How a nanobody loop sits on a DUF402 domain: a walk through one design run

The target today is a DUF402 domain-containing protein from an Anaerolineales bacterium, and the binder is a nanobody. Every structure here is a computer model, and whether a change raises, lowers or preserves binding is likewise a computed judgment, not a measurement. Numbering simply runs along each chain as shown.

The target: MRPRATAQSWRIKPMPAQTHALLIAGTYSSQEMQQIALGFIPVDQQDRWFLYFADGWLHVHRSWTGTCIFQLQLTPAEDGGFQTETLIVNRDPAEYRMTDDEYNVALVSYLIDHLLLNRFAELPLPGKMSDADAARHRQHVMGSKPGGSIRLNIVNGQ

The starting binder: QVQLQESGGGLVQAGGSLRLSCAASGRTFSTIAMGWFRQAPGKEREFVAAVFTYDGQTYNADSVKGRFTISRDNAKNTVSLQMNSLKPEDTAVYYCAAFSFFILEEDEVDYWGQGTQVTVSS

Computed backbone of the complex, before any changes:
Amino acid sequence: MRPRATAQSWRIKPMPAQTHALLIAGTYSSQEMQQIALGFIPVDQQDRWFLYFADGWLHVHRSWTGTCIFQLQLTPAEDGGFQTETLIVNRDPAEYRMTDDEYNVALVSYLIDHLLLNRFAELPLPGKMSDADAARHRQHVMGSKPGGSIRLNIVNGQ
Amino acid sequence: QVQLQESGGGLVQAGGSLRLSCAASGRTFSTIAMGWFRQAPGKEREFVAAVFTYDGQTYNADSVKGRFTISRDNAKNTVSLQMNSLKPEDTAVYYCAAFSFFILEEDEVDYWGQGTQVTVSS
């Protein structure tokens, strides 16, 4: 079992005042939540993410800068698992410039599946990439398997 | 691996123009943006301009807005920096940079070029 990440396990920056909040529908089993709660501590230069879970929130940071990108609220469900509630996304353009809600939800879902649950997952593509850029981006995901579908969905009326 | 090769640097008089180019070769699978930083003697390296590959949106540092224009050729993995109305304070080594994420900070740069000298004489 990997060591549990805490806010002191890695360099972090706070979420800035400029944010965007989404209501997100999603669930994780108790077994999945045990792995999610451990977070992810970078081991080498190829690890670009640091994640930790504290006080009902999964905090998602870039490891090299400590920039906080996402905070995902996870609350207990009746079956012993957890359900998602609010996703807070960094909207300070000096820190994070991706503003597409569907992309950001897909990215946080990918990070959970790939880094925390050790599952094959498809890295989301940003919209409007050229065909050449999209082909190069898709080569990064060679070997991804179906079954890493997006598990988190934006709740209507947000 | 991505390799970045700058060209187009040199000596130019104040008020003049210069065009820098950066060609990316190798696998560029993680490149979300390409851009330029510069480092003047005795100063820290600073952001100049960047362009995102997915939507073509550009960003310029305030010190160069209106004078510098970044553009890219998607088919050739090439980014260019047109520098007009050059000033002596633009004198620096200019570095091409490739980003694999949506953060345009120096510490998020995945690959650097070797740098090309731009000297603006008064």

In the model, the binder leans mostly on its third loop, CDR3. There F101 sits against the target's W49, R62, I69, Y96 and L107, and its neighbors F102, I103 and L104 spread over the strip from E95 to M98. The acids E105, E108 and D110 face the target's basic residues K13, R48 and R62. CDR2 helps from the side, with F52 and Y59 on the target's R97 and Y54 on M98 and P126. In CDR1, F29 rests on H140. So the site is part greasy, part positively charged.

1. The first candidate is T31I, in CDR1. The old threonine makes no steady contact with the target. If T31I goes ahead, the baseline is predicted to be outperformed as a binder of the target. The new isoleucine makes no steady contact either. The one recorded difference is distant: the backbone of binder E108 now hydrogen-bonds to the target's R48. The contacts don't really explain the gain. T31I is carried forward.

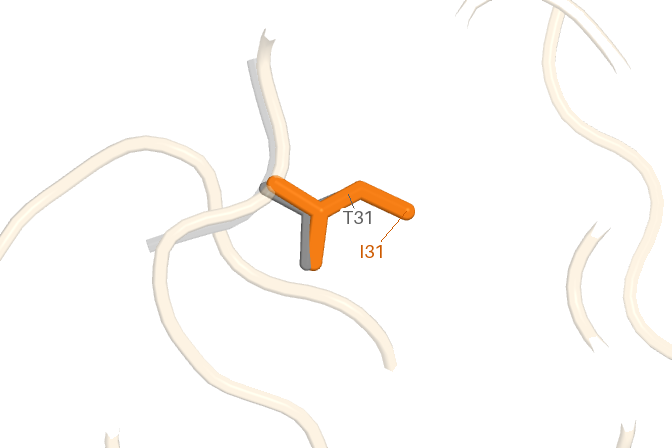
Close-up of T31I, with the old side chain in gray and the new one in orange; no target residue is close enough to be drawn in blue. The close-ups each come from a single predicted structure, whose polar contacts are dashed; the discussion ignores those that don't recur across predictions.

2. The next candidate is F102P, in CDR3. F102 packs against the target's Y96, M98, Y103 and P126, and its backbone pairs with the backbone of R97. The F102P variant's predicted binding falls far below the baseline's. The proline keeps the backbone pairing and its contact with Y96, but loses the other three. Giving up an aromatic side chain may contribute, though that is an inference. The baseline stays.

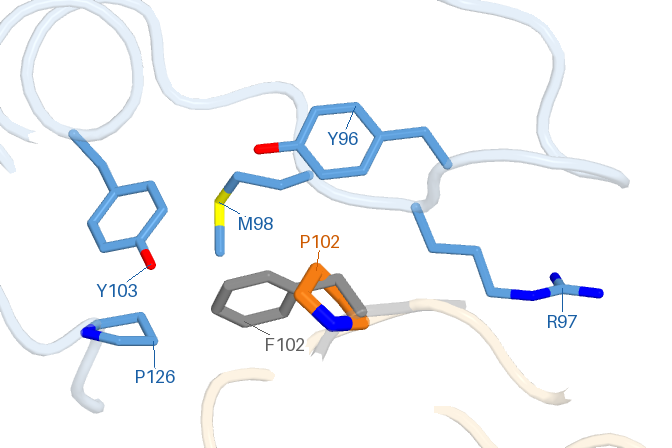
Close-up of F102P beside the target's Y96, R97, M98, Y103 and P126.

3. This candidate pairs F102P with a second change, L104V. F102 has the contacts just described, and L104 packs on the target's R97. Re: F102P with L104V on this binder, the model expects it to bind the target far more loosely. Neither new residue settles into a placement we can trust, so there are no new contacts to interpret, and the pair can't be split into separate effects. The baseline stays.

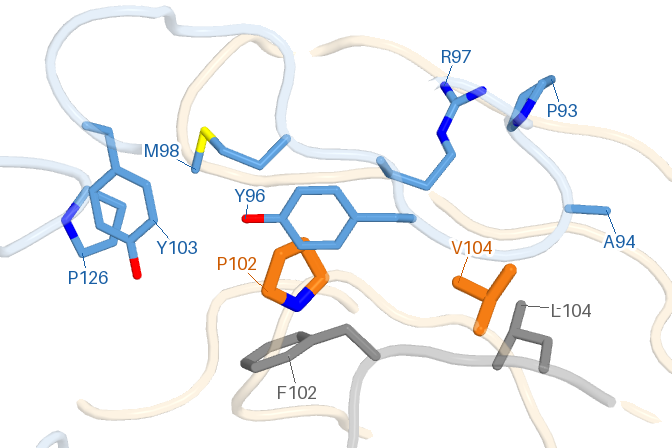
Close-up of F102P and L104V, with the target's P93, A94, Y96, R97, M98, Y103 and P126.

4. Two CDR3 changes come together here: I103T and D107G. I103 packs on the target's T67, E95 and Y96, while D107 only grazes R11, W64 and T65. If I103T and D107G go ahead, the baseline is predicted to be outperformed as a binder of the target. T103 keeps only Y96, and G107 still brushes W64 and T65. Elsewhere, binder E105 gains a hydrogen bond to T67, while Y54 loses M98 and F101 loses I69. One possible reason is that dropping D107 relieves an acid-rich loop, but the two changes aren't separated. Both are carried forward.

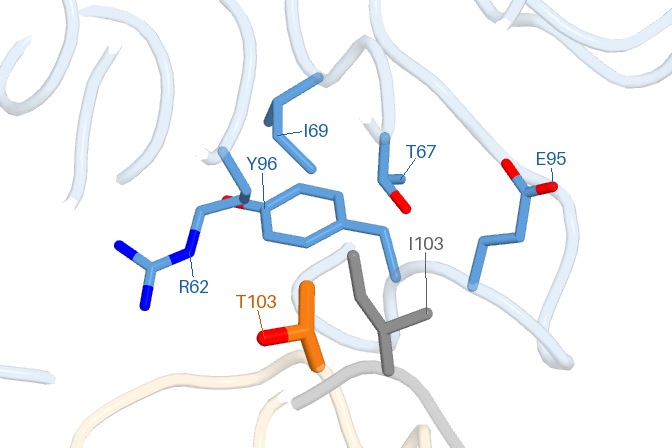
Close-up of I103T near the target's R62, T67, I69, E95 and Y96.

5. Now three changes: F29Q in CDR1, with F101M and T103W in CDR3. F29 has no steady contact in the current baseline. F101 packs on the target's W49, R62, Y96 and L107, and T103 on Y96. The predicted binding of the F29Q, F101M, T103W variant underperforms the baseline by a wide margin. The model can't place any of the three new side chains reliably. A bulky tryptophan where a small threonine sat may crowd the loop, but that is only an inference from size. The baseline stays.

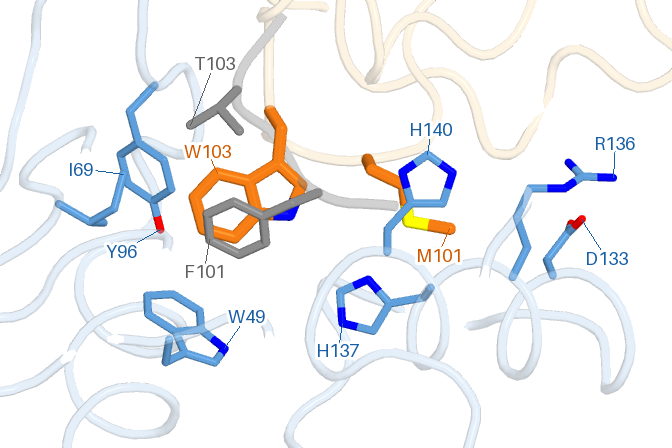
Close-up of T103W and F101M, with the target's W49, I69, Y96, D133, R136, H137 and H140.

6. This candidate combines L104V with G107D, which puts back the original aspartate. L104 packs on the target's R97, and G107 lightly touches W64 and T65. Re: L104V with G107D on this binder, the prediction is much looser binding to the target. Yet V104 gains contacts, packing on A94, E95 and R97 and pairing backbone to backbone with E95. D107 touches what the glycine touched. The extra negative charge so near E105 and E108 may hurt, but the contacts alone don't account for so large a drop. The baseline stays.

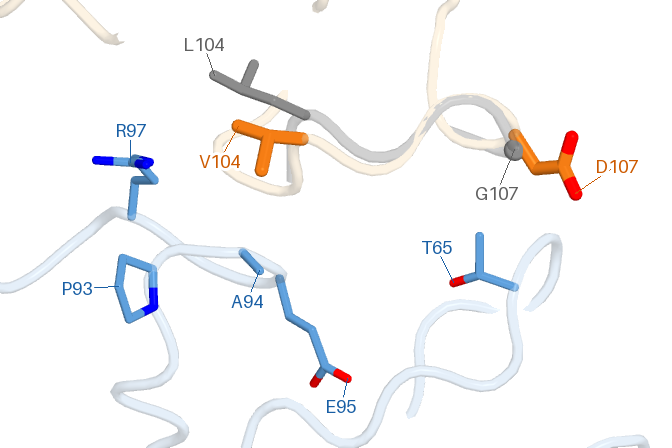
Close-up of L104V and G107D, with the target's T65, P93, A94, E95 and R97.

7. Three CDR3 changes: F102P, E105K and G107P. F102 packs on the target's Y96, M98, Y103 and P126 and pairs with R97's backbone. E105 forms a salt bridge with K13, hydrogen-bonds to T67 and packs on E95. G107 grazes W64 and T65. If all three go ahead, the baseline is expected to remain by far the better binder of the target. P102 keeps Y96, M98 and the R97 pairing, K105 merely brushes A94, and P107 packs on T65. Swapping an acid for a base opposite K13 is a plausible cost, though the trio isn't separated. The baseline stays.

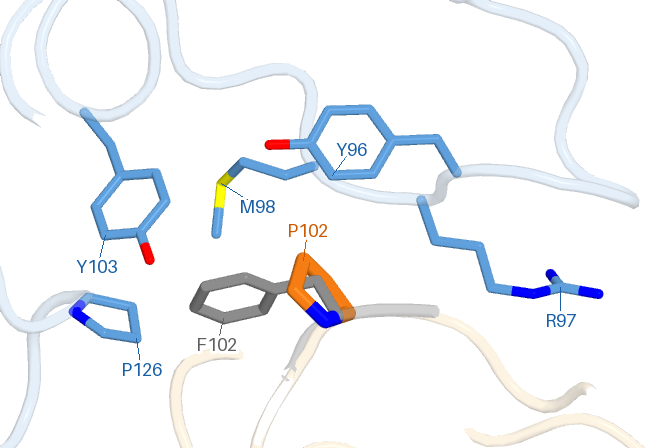
Close-up of F102P beside the target's Y96, R97, M98, Y103 and P126.

8. Next come F29E, E105A and E108S. F29 has no steady contact. E105 bridges to the target's K13 and also meets T67 and E95. E108 forms salt bridges with R48 and R62 and a hydrogen bond to T65. The F29E, E105A, E108S variant's predicted binding lands far below the baseline's. None of the new residues has a dependable position. Serine can't replace E108's negative charge opposite two arginines, which is a likely factor but not an isolated one. The baseline stays.

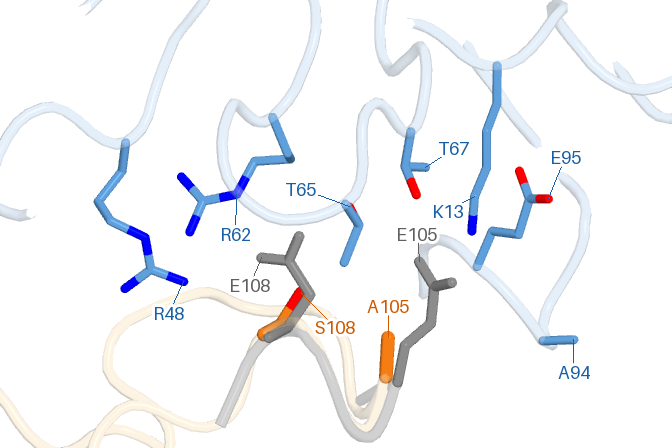
Close-up of E105A and E108S, laid onto the earlier design's pose, with the target's K13, R48, R62, T65, T67, A94 and E95.

9. This candidate is F102P with E105L. The old F102 and E105 have the contacts given for candidate 7, including the salt bridge to the target's K13. Re: F102P with E105L on this binder, the model sees it binding the target about as well as the baseline does. P102 keeps Y96, M98 and the R97 backbone pairing. L105 gives up K13 and packs on A94 and E95 instead, and that greasy contact may offset the lost charge pair. A match isn't a gain, so the baseline stays.

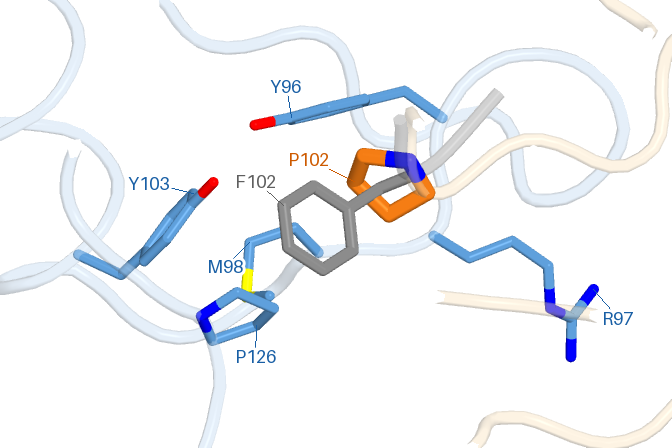
Close-up of F102P beside the target's Y96, R97, M98, Y103 and P126.

10. Now F102P alone, on the baseline that already carries T31I, I103T and D107G. F102 again covers the target's Y96, M98, Y103 and P126 and pairs with R97. If F102P goes ahead, the baseline is predicted to be matched as a binder of the target. P102 holds Y96, M98 and the backbone pairing, and T103's side chain gains a hydrogen bond to E95's backbone. In candidate 2 this same change looked costly, so its effect seems to depend on I103T, D107G or both. The baseline stays.

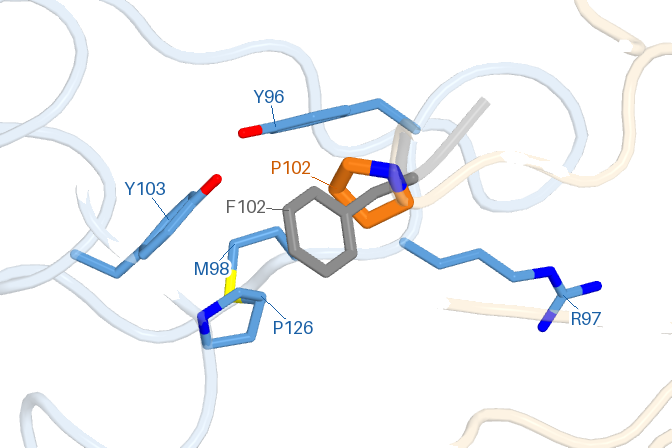
Close-up of F102P beside the target's Y96, R97, M98, Y103 and P126.

11. Here Q57E, in CDR2, joins F102P and L104V. Q57 has no steady contact, F102 sits as before, and L104 packs on the target's R97. The Q57E, F102P, L104V variant's binding to the target is predicted to outperform the baseline's. E57 still touches nothing steadily. P102 keeps Y96, M98 and the R97 pairing, and V104 moves to A94. In CDR2, Y54 now hydrogen-bonds to R97's backbone and Y59 reaches P93. Since F102P alone only matched, the gain needs Q57E, L104V or the combination. All three are carried forward.

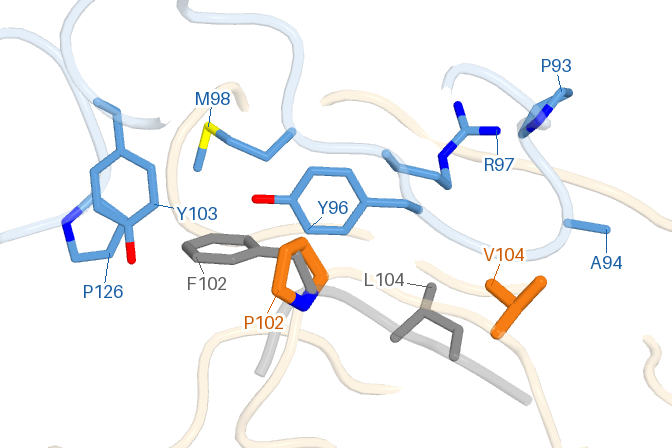
Close-up of F102P and L104V, with the target's P93, A94, Y96, R97, M98, Y103 and P126.

12. This candidate is F101Q with P102V. F101 packs on the target's W49, R62, I69 and Y96, while P102 covers Y96 and M98 and pairs with R97. Re: F101Q with P102V on this binder, it is predicted to bind the target much more loosely. The model finds no trustworthy placement for either new side chain. Putting a polar glutamine in F101's greasy, aromatic setting is a reasonable suspect, but P102V changes too. The baseline stays.

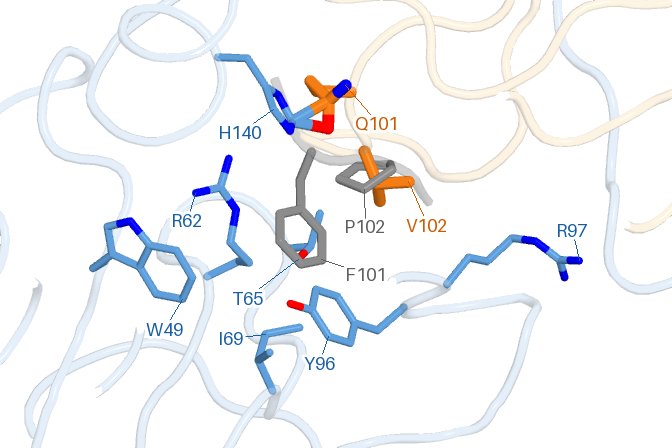
Close-up of P102V and F101Q, with the target's W49, R62, T65, I69, Y96, R97 and H140.

13. We move to CDR2 with F52W, T58R and Y59T. F52 packs on the target's R97, T58 only skims it, and Y59 packs on both P93 and R97. If these three go ahead, the baseline is predicted to stay the better binder of the target, by a clear though not huge margin. W52 still packs on R97, R58 has no steady contact, and T59 just touches R97. Threonine offers much less surface than tyrosine, which may be part of the cost. The baseline stays.

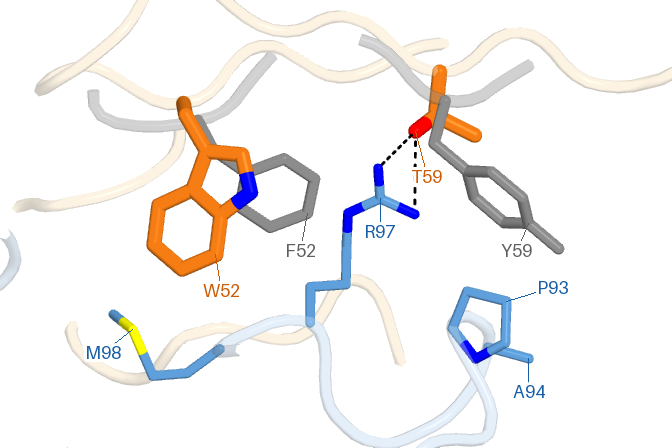
Close-up of Y59T and F52W, with the target's P93, A94, R97 and M98.

14. Three aromatics change at once: F52D, Y59R and F101S. F52 packs on the target's R97, Y59 on P93 and R97, and F101 on W49, R62, I69 and Y96. The F52D, Y59R, F101S variant's predicted binding badly underperforms the baseline's. No new side chain has a reliable position. Replacing three aromatic residues with charged or polar ones probably strips away greasy contact, though we can't say which loss matters most. The baseline stays.

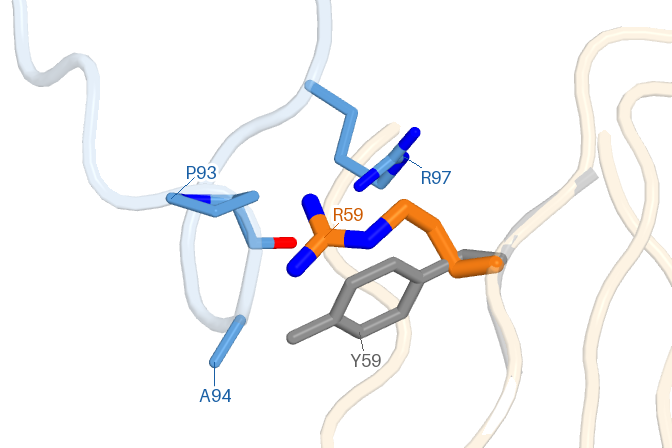
Close-up of Y59R, laid onto the earlier design's pose, with the target's P93, A94 and R97.

15. Next are F52L, T58R and E108D. F52 packs on the target's R97, T58 skims it, and E108 bridges to R48 and R62 while hydrogen-bonding to T65. Re: F52L, T58R and E108D on this binder, the model predicts far looser binding to the target. D108 keeps both salt bridges, but the hydrogen bond to T65 goes. L52 hardly meets R97, and R58 meets nothing steadily. The whole pose shifts, and Y59 loses P93. Leucine lacks phenylalanine's aromatic ring, one possible factor among several. The baseline stays.

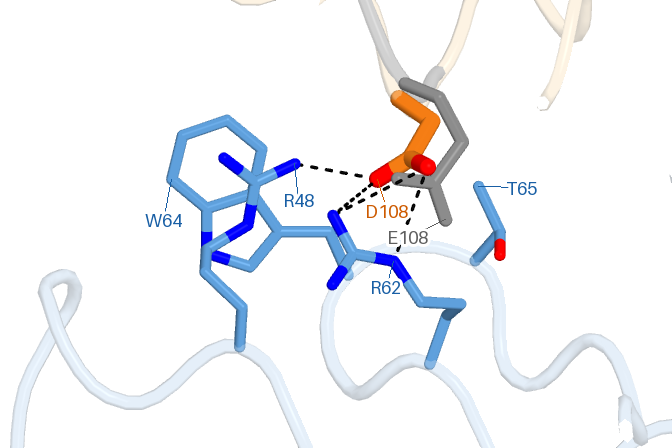
Close-up of E108D, with the target's R48, R62, W64 and T65.

16. Three CDR3 changes: F101I, V104Y and E105D. F101 packs on the target's W49, R62, I69 and Y96, V104 on A94, and E105 bridges to K13 and bonds to T67. If they go ahead, the baseline is predicted to be much the better binder of the target. I101 keeps only R62 and Y96, Y104 lightly meets R97, and D105 loses K13 and T67. Aspartate is shorter than glutamate, which may explain that lost reach. The pose also shifts, so no single change takes the blame. The baseline stays.

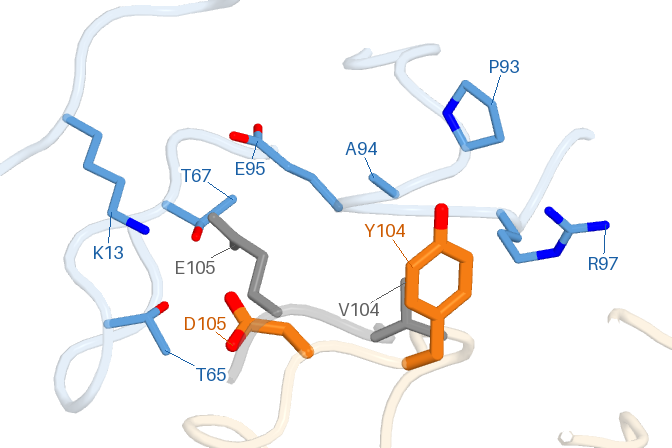
Close-up of E105D and V104Y, with the target's K13, T65, T67, P93, A94, E95 and R97.

17. This candidate is I32V, in CDR1, with T103I. I32 just brushes the target's P126, and T103's side chain hydrogen-bonds to E95's backbone. The I32V, T103I variant's binding to the target is predicted to fall far short of the baseline's. Yet V32 now packs on P126, and I103 packs on T67, E95 and Y96. Isoleucine's side chain can't make threonine's hydrogen bond, so more greasy contact may not make up for that loss. The baseline stays.

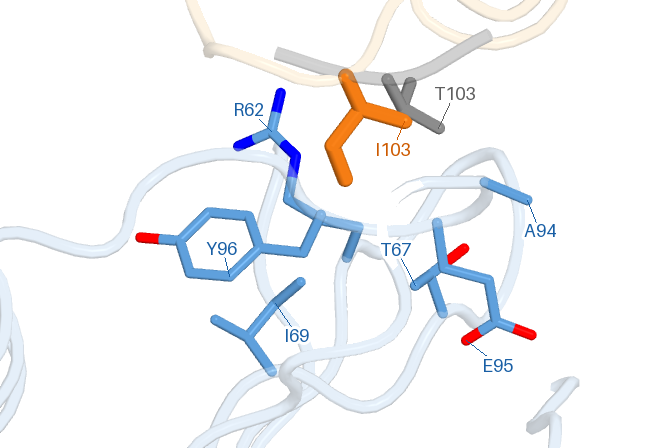
Close-up of T103I, with the target's R62, T67, I69, A94, E95 and Y96.

18. Here a single change, Y54F, in CDR2. Y54 packs on the target's M98 and P126, and its side chain hydrogen-bonds to R97's backbone. Re: Y54F on this binder, it is predicted to bind the target just like the baseline. F54 keeps both packing contacts and loses the hydrogen bond. The likely reading is that the aromatic ring matters more here than the hydroxyl. The baseline stays.

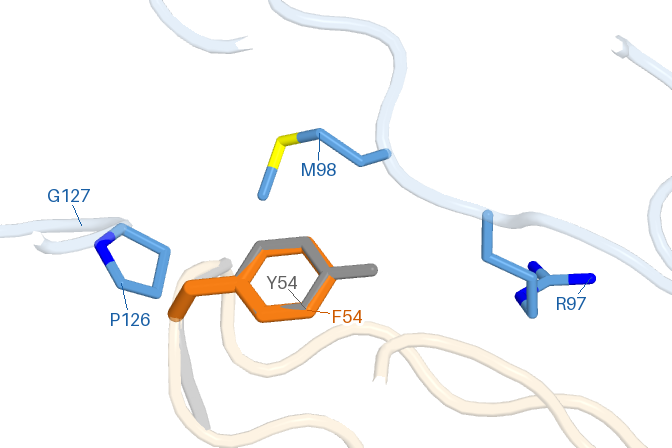
Close-up of Y54F, with the target's R97, M98, P126 and G127.

The best design overall is therefore the one from candidate 11, with T31I, Q57E, F102P, I103T, L104V and D107G. It is predicted to bind far better than the starting design.

The final binder: QVQLQESGGGLVQAGGSLRLSCAASGRTFSIIAMGWFRQAPGKEREFVAAVFTYDGETYNADSVKGRFTISRDNAKNTVSLQMNSLKPEDTAVYYCAAFSFPTVEEGEVDYWGQGTQVTVSS

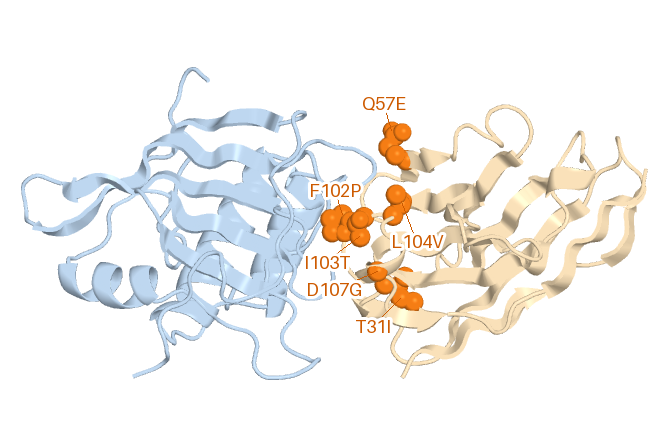
The whole final complex, with the target in pale blue, the binder in pale orange, and the side chains that differ from the start as orange spheres.

So what does this target want from a binder, as far as the predictions go?

At position 101 they favor phenylalanine, set against the target's W49, R62, I69 and Y96. Methionine, glutamine, serine and isoleucine all appear in candidates predicted far worse, though always alongside other changes.

At 108 they favor glutamate, facing R48 and R62. Serine and even aspartate come with large predicted losses, again in company. D110 also bridges to R48, but it was never varied.

Position 105 is more forgiving. Glutamate reaches K13, yet leucine alongside F102P holds level. Lysine is best avoided, with the caution that it was never tried alone.

At 103 and 107, threonine and glycine arrive together in a predicted gain. Isoleucine or tryptophan at 103, and aspartate or proline at 107, appear only in weaker candidates after that. Proline at 102 and valine at 104 suit this reshaped loop, but F102P was costly before it, so context counts.

In CDR2, keep aromatic side chains at 52 and 59 for R97 and P93, and avoid trading them for small, polar or charged ones. Arginine at 58 gains no steady contact in either candidate that has it. At 54, tyrosine and phenylalanine look equivalent.

Finally, T31I is predicted to help without touching the target, a reminder that contacts don't explain everything.